An asparagine at the end of a helix sits at the heart of this site, where the starting binder both hydrogen-bonds to its backbone and gathers side chains around it. It belongs to our target, a bacterial Cupin 2 conserved barrel domain-containing protein, and the design facing it is a 75-residue minibinder. Every structure and outcome here comes from computation, with nothing measured in an assay.

Target sequence: MSKTEREKLDNRVLKAQLLTFSIDNEIARLKKENAWINGDRNAVTLQKNSRLRVVLMSLHKGATLREHKVEGPITLFIVSGKINFISEKEKVKVETNGLIVLEKAIPHDVEALEDTTIILTIIQAK

Starting binder: DFERLLAGAEEAASRGDYYEQRYTRMKYPPDASDEEILRRAVRFAVESKGPENIAGARVERRPDGKRVPVVYIRL

Structure prediction before any mutation:
């Protein structure tokens, strides 16, 4: 199978398939890896194509995340923990089961106020 | 290569398909060079994510003088 044929098949399969995940299992795996043990975070991409990116990320307390390079709308769901969501004019505290919806890609930071796990969904423009 | 990692970090930072993995808890000898620190952090990242997902690395110096290796990982 050529590289071009593999790429077409992979892209077609992703568009045609239902993907399901156990978030609990994915979190457990993230917390066993060197990135978590020796670093301030770990992440895994659950879905990525031309229209959609879904990322599961765990952050240690104090870790920060800057997301200003994304142009499409985003959602940020707090699976567990607590964050400050910081934009140009606002600083909002969001906790477990909280949801942030940002319709435009504006500069923002996330600061974990305790160990936190989030699901980040990015709508890819164009 | 150390220089290749630095150049890769600059490129990855200009794109949106990588994230910064900070190794804030990694221990290193006080006299270790930046290159030694980055090499250790890259080894951790390779073991976790595979070499194909490592775009670059750099050392971030915090205001208190501590060195934090940062590895750019493909999302």
């Amino acid at each position: 199978m050529s590289k071009t044929e593999r790429e077409k098949l992979d892209n077609r399969v992703l568009k045609a398939q239902l993907l399901t995940f156990s978030i609990d299992n994915e979190i457990a795996r993230l917390k066993k890896e060197n990135a978590w043990i020796n670093g301030d975070r770990n992440a895994v991409t659950l879905q990525k194509n031309s229209r959609l990116r879904v990322v599961l990320m765990s952050l240690h307390k104090g870790a920060t995340l800057r997301e200003h390079k994304v142009e499409g709308p985003i959602t940020l769901f707090i699976v567990s923990g607590k964050i400050n969501f910081i934009s140009e004019k606002e600083k909002v505290k969001v906790e477990t089961n909280g949801l942030i919806v940002l319709e435009k890609a504006i500069p923002h930071d996330v600061e974990a106020l305790e160990d936190t796990t989030i699901i980040l969904t990015i709508i890819q423009a164009k | 290569d150390f220089e290749r990692l630095l150049a890769g970090a600059e490129e990855a930072a200009s794109r949106g398909d990588y994230y910064e993995q900070r190794y804030t808890r990694m221990k290193y000898p006080p006299d270790a060079s930046d290159e030694e620190i980055l090499r250790r952090a890259v080894r951790f990242a390779v073991e976790s994510k595979g070499p194909e997902n490592i775009a670059g690395a750099r050392v971030e110096r915090r205001p208190d003088g501590k060195r934090v290796p940062v590895v750019y990982i493909r999302l």

That asparagine is the target's N38, and it meets the binder loop spanning Y23 to M26. The binder's first strand runs along target D40 and R41, while its second helix reaches target E33 and N34. Each mutant is compared with the parent, the best design so far, and its mutations carry forward only if it does better.

We begin with A13S, in the binder's first helix, where the alanine grazes target K69. With it in place, the target is predicted to be engaged about as well as by the parent. The serine finds no lasting partner, suggesting that this fringe contact matters little.

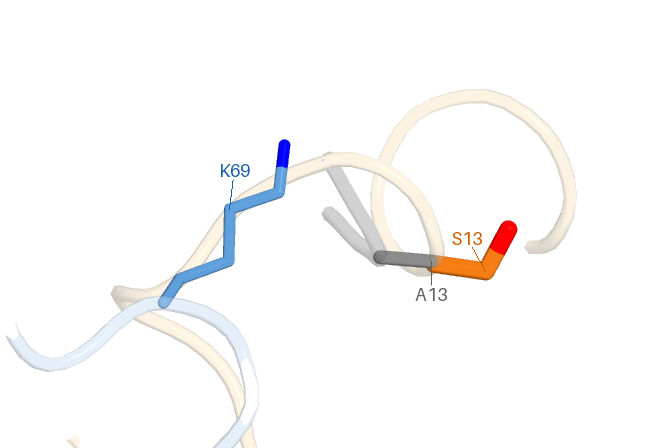
Binder A13S beside target K69, with the old side chain in gray, the new one in orange and the target in blue. The close-ups each come from a single predicted structure, whose polar contacts are dashed; the text follows the consensus of the predictions, so the two can differ.

Y23M replaces a loop tyrosine that rests against target N38. The change leaves predicted affinity essentially unaltered. Methionine rests there too, while binder Q21 gains a hydrogen bond to target D40 and binder R25 reaches target I37. An aromatic ring seems optional for covering the asparagine.

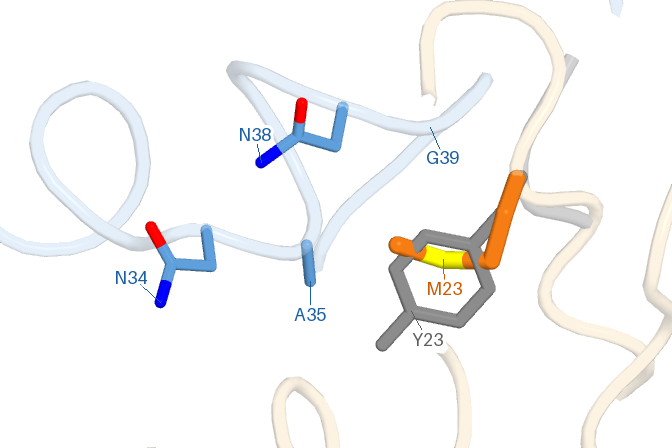
Binder Y23M with target N34, A35, N38 and G39.

G16Q gives a side chain to a loop glycine that brushes target R53 and K69. All told, the mutant is modelled to bind about the same. The glutamine lies against K69 and hydrogen-bonds to its backbone, perhaps earning only enough to pay for pinning down a flexible side chain.

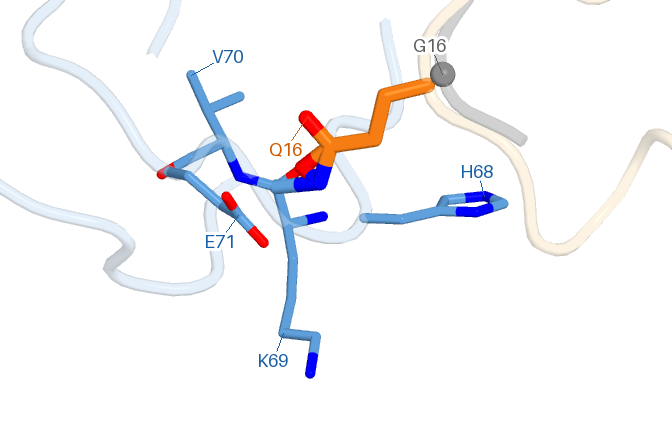
Binder G16Q with target H68, K69, V70 and E71.

G8A + Y23F + P51L changes the tyrosine on target N38, along with a first-helix glycine and a loop proline that have no stable target contacts. Following these mutations, computed binding is much as before. Phenylalanine touches target A35 as well as N38, and the other two remain unengaged. The tyrosine's hydroxyl looks dispensable.

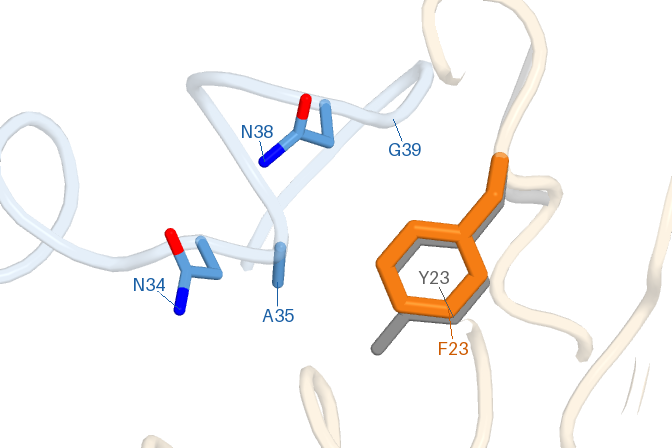
Binder Y23F with target N34, A35, N38 and G39.

D17Q neutralizes a loop aspartate just within reach of target R53. The model has the target engaged about as well as by the parent. Glutamine holds no steady contact, so the aspartate's attraction to the arginine probably contributes little.

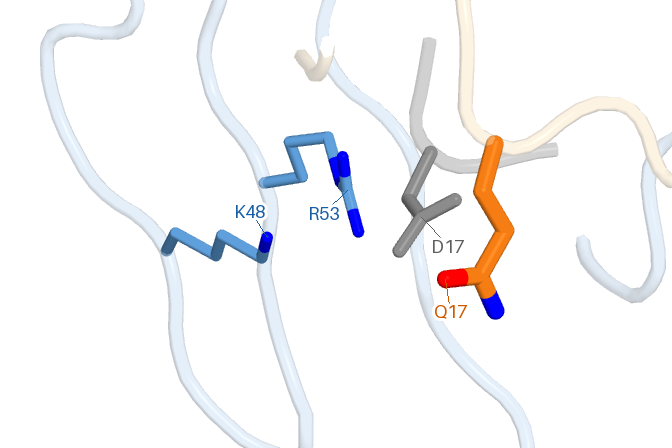
Binder D17Q with target K48 and R53.

R25K swaps a loop arginine that pairs backbones with target N38, leans on N38 and H60, and hydrogen-bonds to H60. The swap has no clear effect on predicted affinity. Lysine gives up the packing against H60 but keeps the rest, which may explain why it serves equally well.

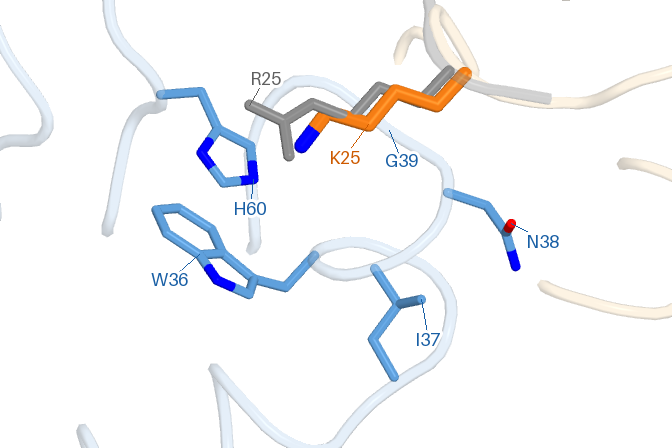
Binder R25K with target W36, I37, N38, G39 and H60.

F44K puts a charge in the second helix, where phenylalanine covers target N34 and N38. Overall, this mutant is expected to bind no differently. Lysine covers both asparagines and adds a backbone hydrogen bond with N34, while binder E47 loses its own bond to that residue. On such a polar surface, lysine's long carbon chain can apparently stand in for a ring.

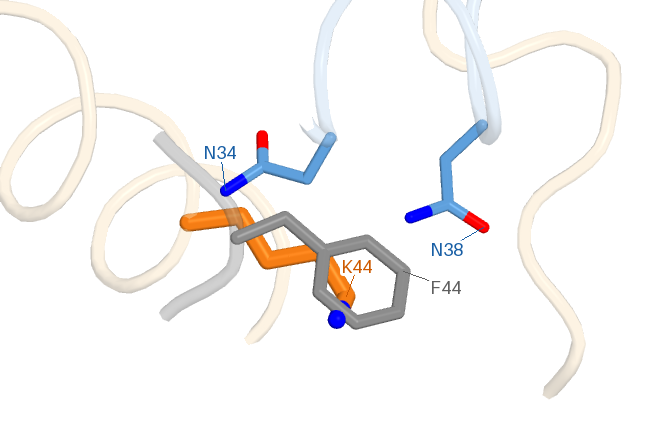
Binder F44K with target N34 and N38.

R15M + G16D + F44H alters the same phenylalanine and two loop residues that skim target K69, with the glycine also near R53. Predicted binding afterward is effectively unchanged. Methionine has no stable partner, aspartate makes a backbone hydrogen bond with target R53, and histidine sits against N34 and N38. Position 44 again looks tolerant.

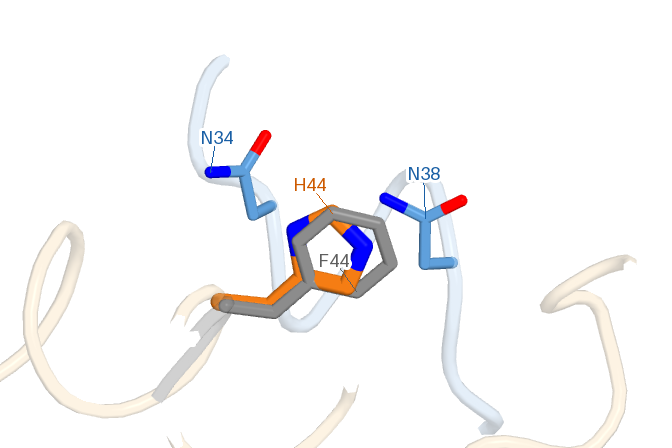
Binder F44H with target N34 and N38.

S48E lengthens a second-helix serine that hydrogen-bonds to target E33. With it in place, the target is predicted to be engaged far better, and this mutant becomes the parent.

The glutamate lies against target E33 and N34 and hydrogen-bonds to the backbone of N34 and A35. It also bonds to the N34 side chain, which binder E47 releases. Placing an acid beside E33 looks unfavorable on charge alone, but N34 and A35 begin a helix, where backbone NH groups typically lack partners. The carboxylate probably caps that helix, gaining more than the repulsion costs.

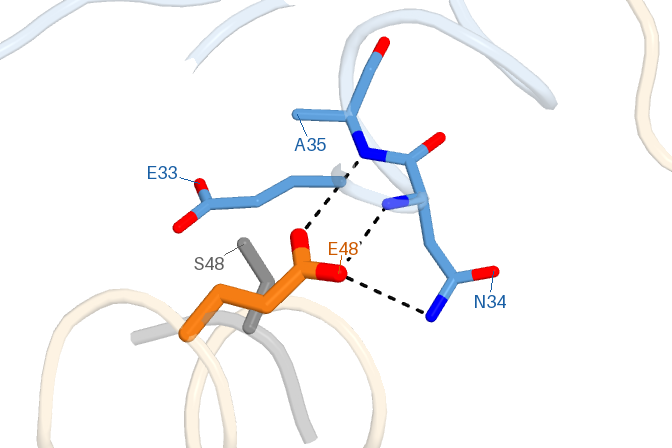
Binder S48E with target E33, N34 and A35.

E20Y + E48R + L75V replaces that glutamate and two other binder residues. E20, in the first strand, has a backbone hydrogen bond with target R41, and the terminal L75 touches target V55 and makes backbone hydrogen bonds with T45 and K48. The combination decreases predicted affinity and is dropped.

The binder shifts. Arginine touches target E33 without the glutamate's hydrogen bonds, tyrosine loses the bond to R41, and valine keeps only the link to K48. Binder Q21 also loses its bonds to the target backbone. Losing the cap is a plausible cause, though any of the mutations could contribute.

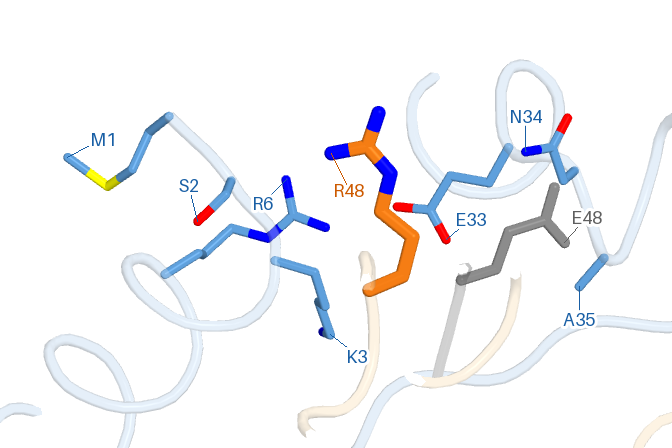
Binder E48R with target E33, N34 and A35, plus M1, S2, K3 and R6.

R25M removes the charge from the loop arginine that contacts target N38 and H60. On balance, the mutant is modelled to bind like its parent. Methionine retains the backbone pairing and packing with N38 but lets go of H60, so the histidine contact appears expendable.

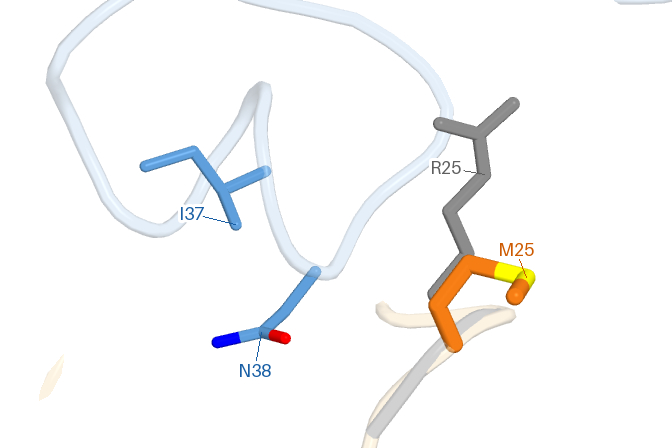
Binder R25M with target I37 and N38, the old binder laid onto the new pose.

D17Y + M26Y + F44M changes the aspartate near target R53, a loop methionine that pairs backbones with N38, and the phenylalanine over N34 and N38. Following these mutations, computed binding stays about level. Binder Y17 settles against target R53 and I122, Y26 preserves the backbone bond, and M44 touches only N34. Gains and losses may cancel, or each may simply be small.

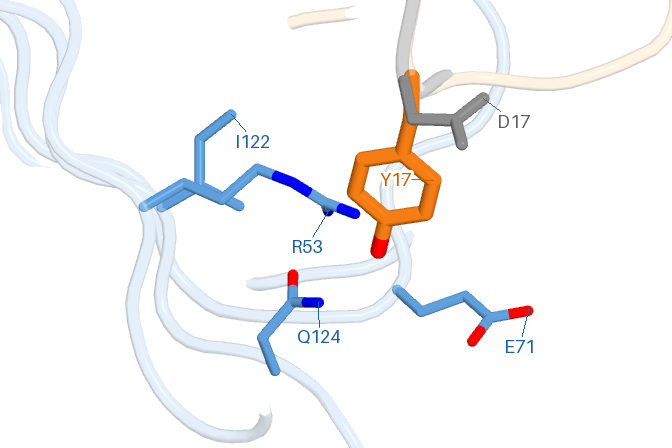
Binder D17Y with target R53, E71, I122 and Q124.

F2L + Y18F + Y23F revisits the tyrosine on target N38, along with residues in the first helix and first strand that have no lasting target contact. The target is predicted to be engaged better than by the parent, so all three carry forward.

L2 and F18 remain unengaged, F23 still rests on target N38, and binder R25 now meets target I37. The contacts offer little explanation. A subtle adjustment of the binder's fold is possible, but no single mutation can take the credit, and Y23F has already appeared in a neutral mutant.

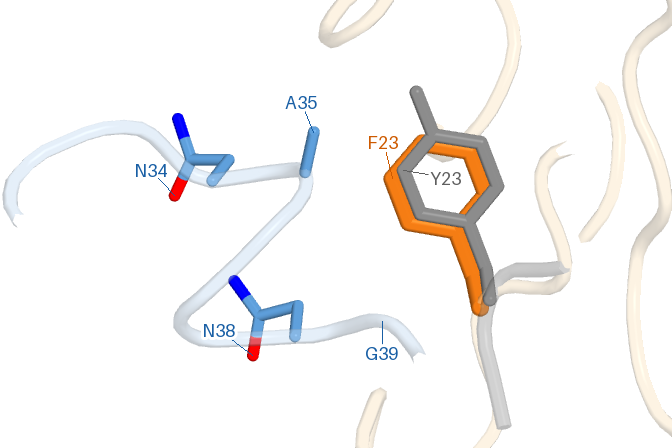
Binder Y23F alongside target N34, A35, N38 and G39.

I37L changes the binder's own I37, a second-helix residue with no steady hold on the target. It lowers predicted affinity, and the parent stands. Leucine has no target partner either, but binder R25 loses touch with the target's I37. The different branching may disturb internal packing that positions the loop.

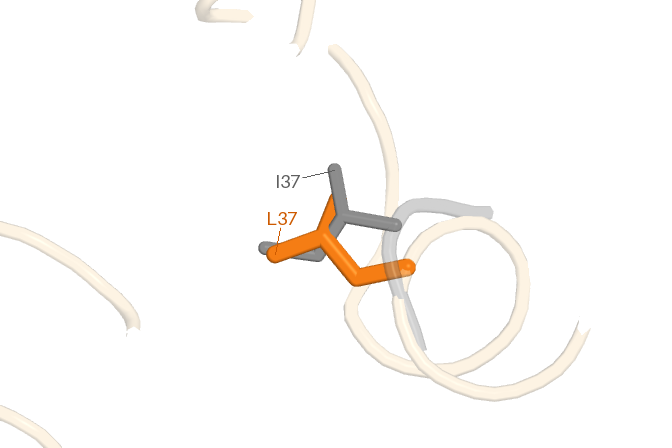
Binder I37L, with no target residue close enough to draw.

L2F + M26P + E48A restores phenylalanine at a noncontacting position, replaces the methionine paired with target N38, and trims the glutamate bonded to N34 and A35. All told, this mutant is predicted to bind far more weakly and is discarded.

F2 stays unengaged, and alanine merely touches target E33. Proline, which has no backbone NH, rests against N38 without the hydrogen bond, and neighboring binder R25 loses target I37 and H60. The helix cap and loop pairing are probably both damaged, though their costs cannot be separated.

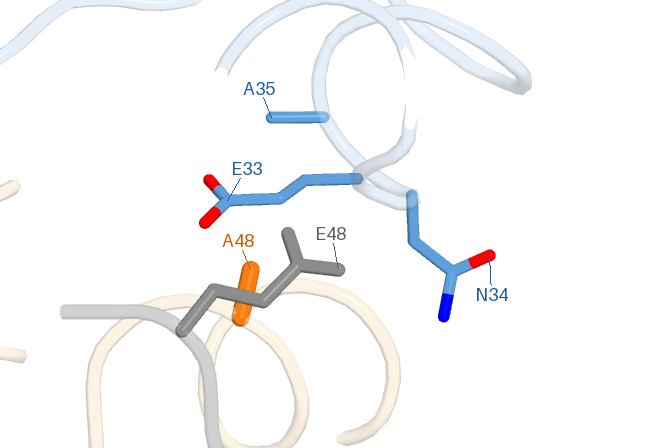
Binder E48A with target E33, N34 and A35.

K66R exchanges a lysine in the binder's third strand that has no regular target partner. Following the exchange, modelled binding is practically unaltered. Arginine has no partner either, as seems reasonable for a conservative swap outside the interface.

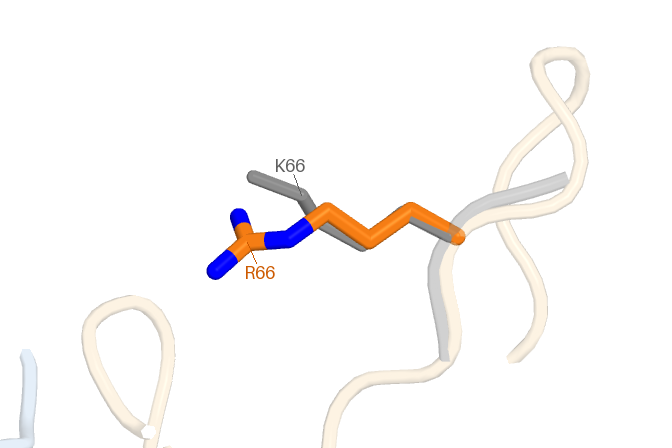
Binder K66R, with no target residue close enough to draw.

The best design overall is F2L + Y18F + Y23F + S48E. It is predicted to bind far better than the start, and its interface is modelled with confidence.

Final binder: DLERLLAGAEEAASRGDFYEQRFTRMKYPPDASDEEILRRAVRFAVEEKGPENIAGARVERRPDGKRVPVVYIRL

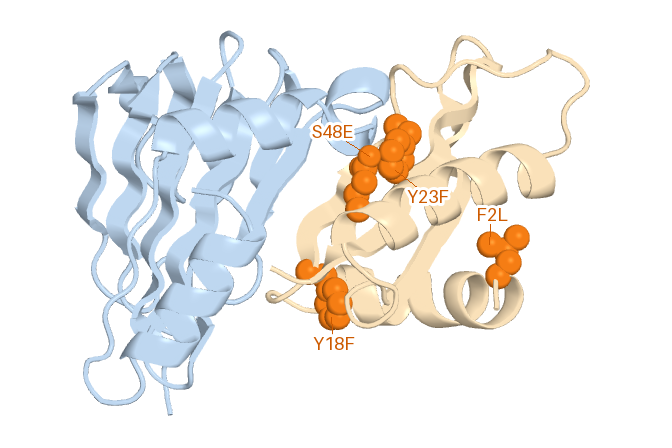
The final complex, with the target in pale blue, the binder in pale orange and side chains that differ from the start as orange spheres.

So what does this target want? Above all, the predictions favor glutamate at binder position 48, apparently for its ability to reach and accept hydrogen bonds from target N34 and A35. They also favor a strand and loop, binder positions 20 to 26, whose backbone can bond with target R41, D40 and N38. Binder Y19 against target R41 and A43, Q21 bonded to A35, D40 and R41, and K49 salt-bridged to E33 round out the modelled interface, although no mutant tests them.

Around target N38, sizeable side chains of several kinds are tolerated: aromatics or methionine at binder position 23, long chains at 25, and rings or long chains at 44. Extra contacts from positions 16 and 17 bring no predicted gain. Keep isoleucine at binder position 37, and be wary of proline at 26, alanine or arginine at 48, and E20Y or L75V, remembering that these are seen only within combinations predicted to weaken binding.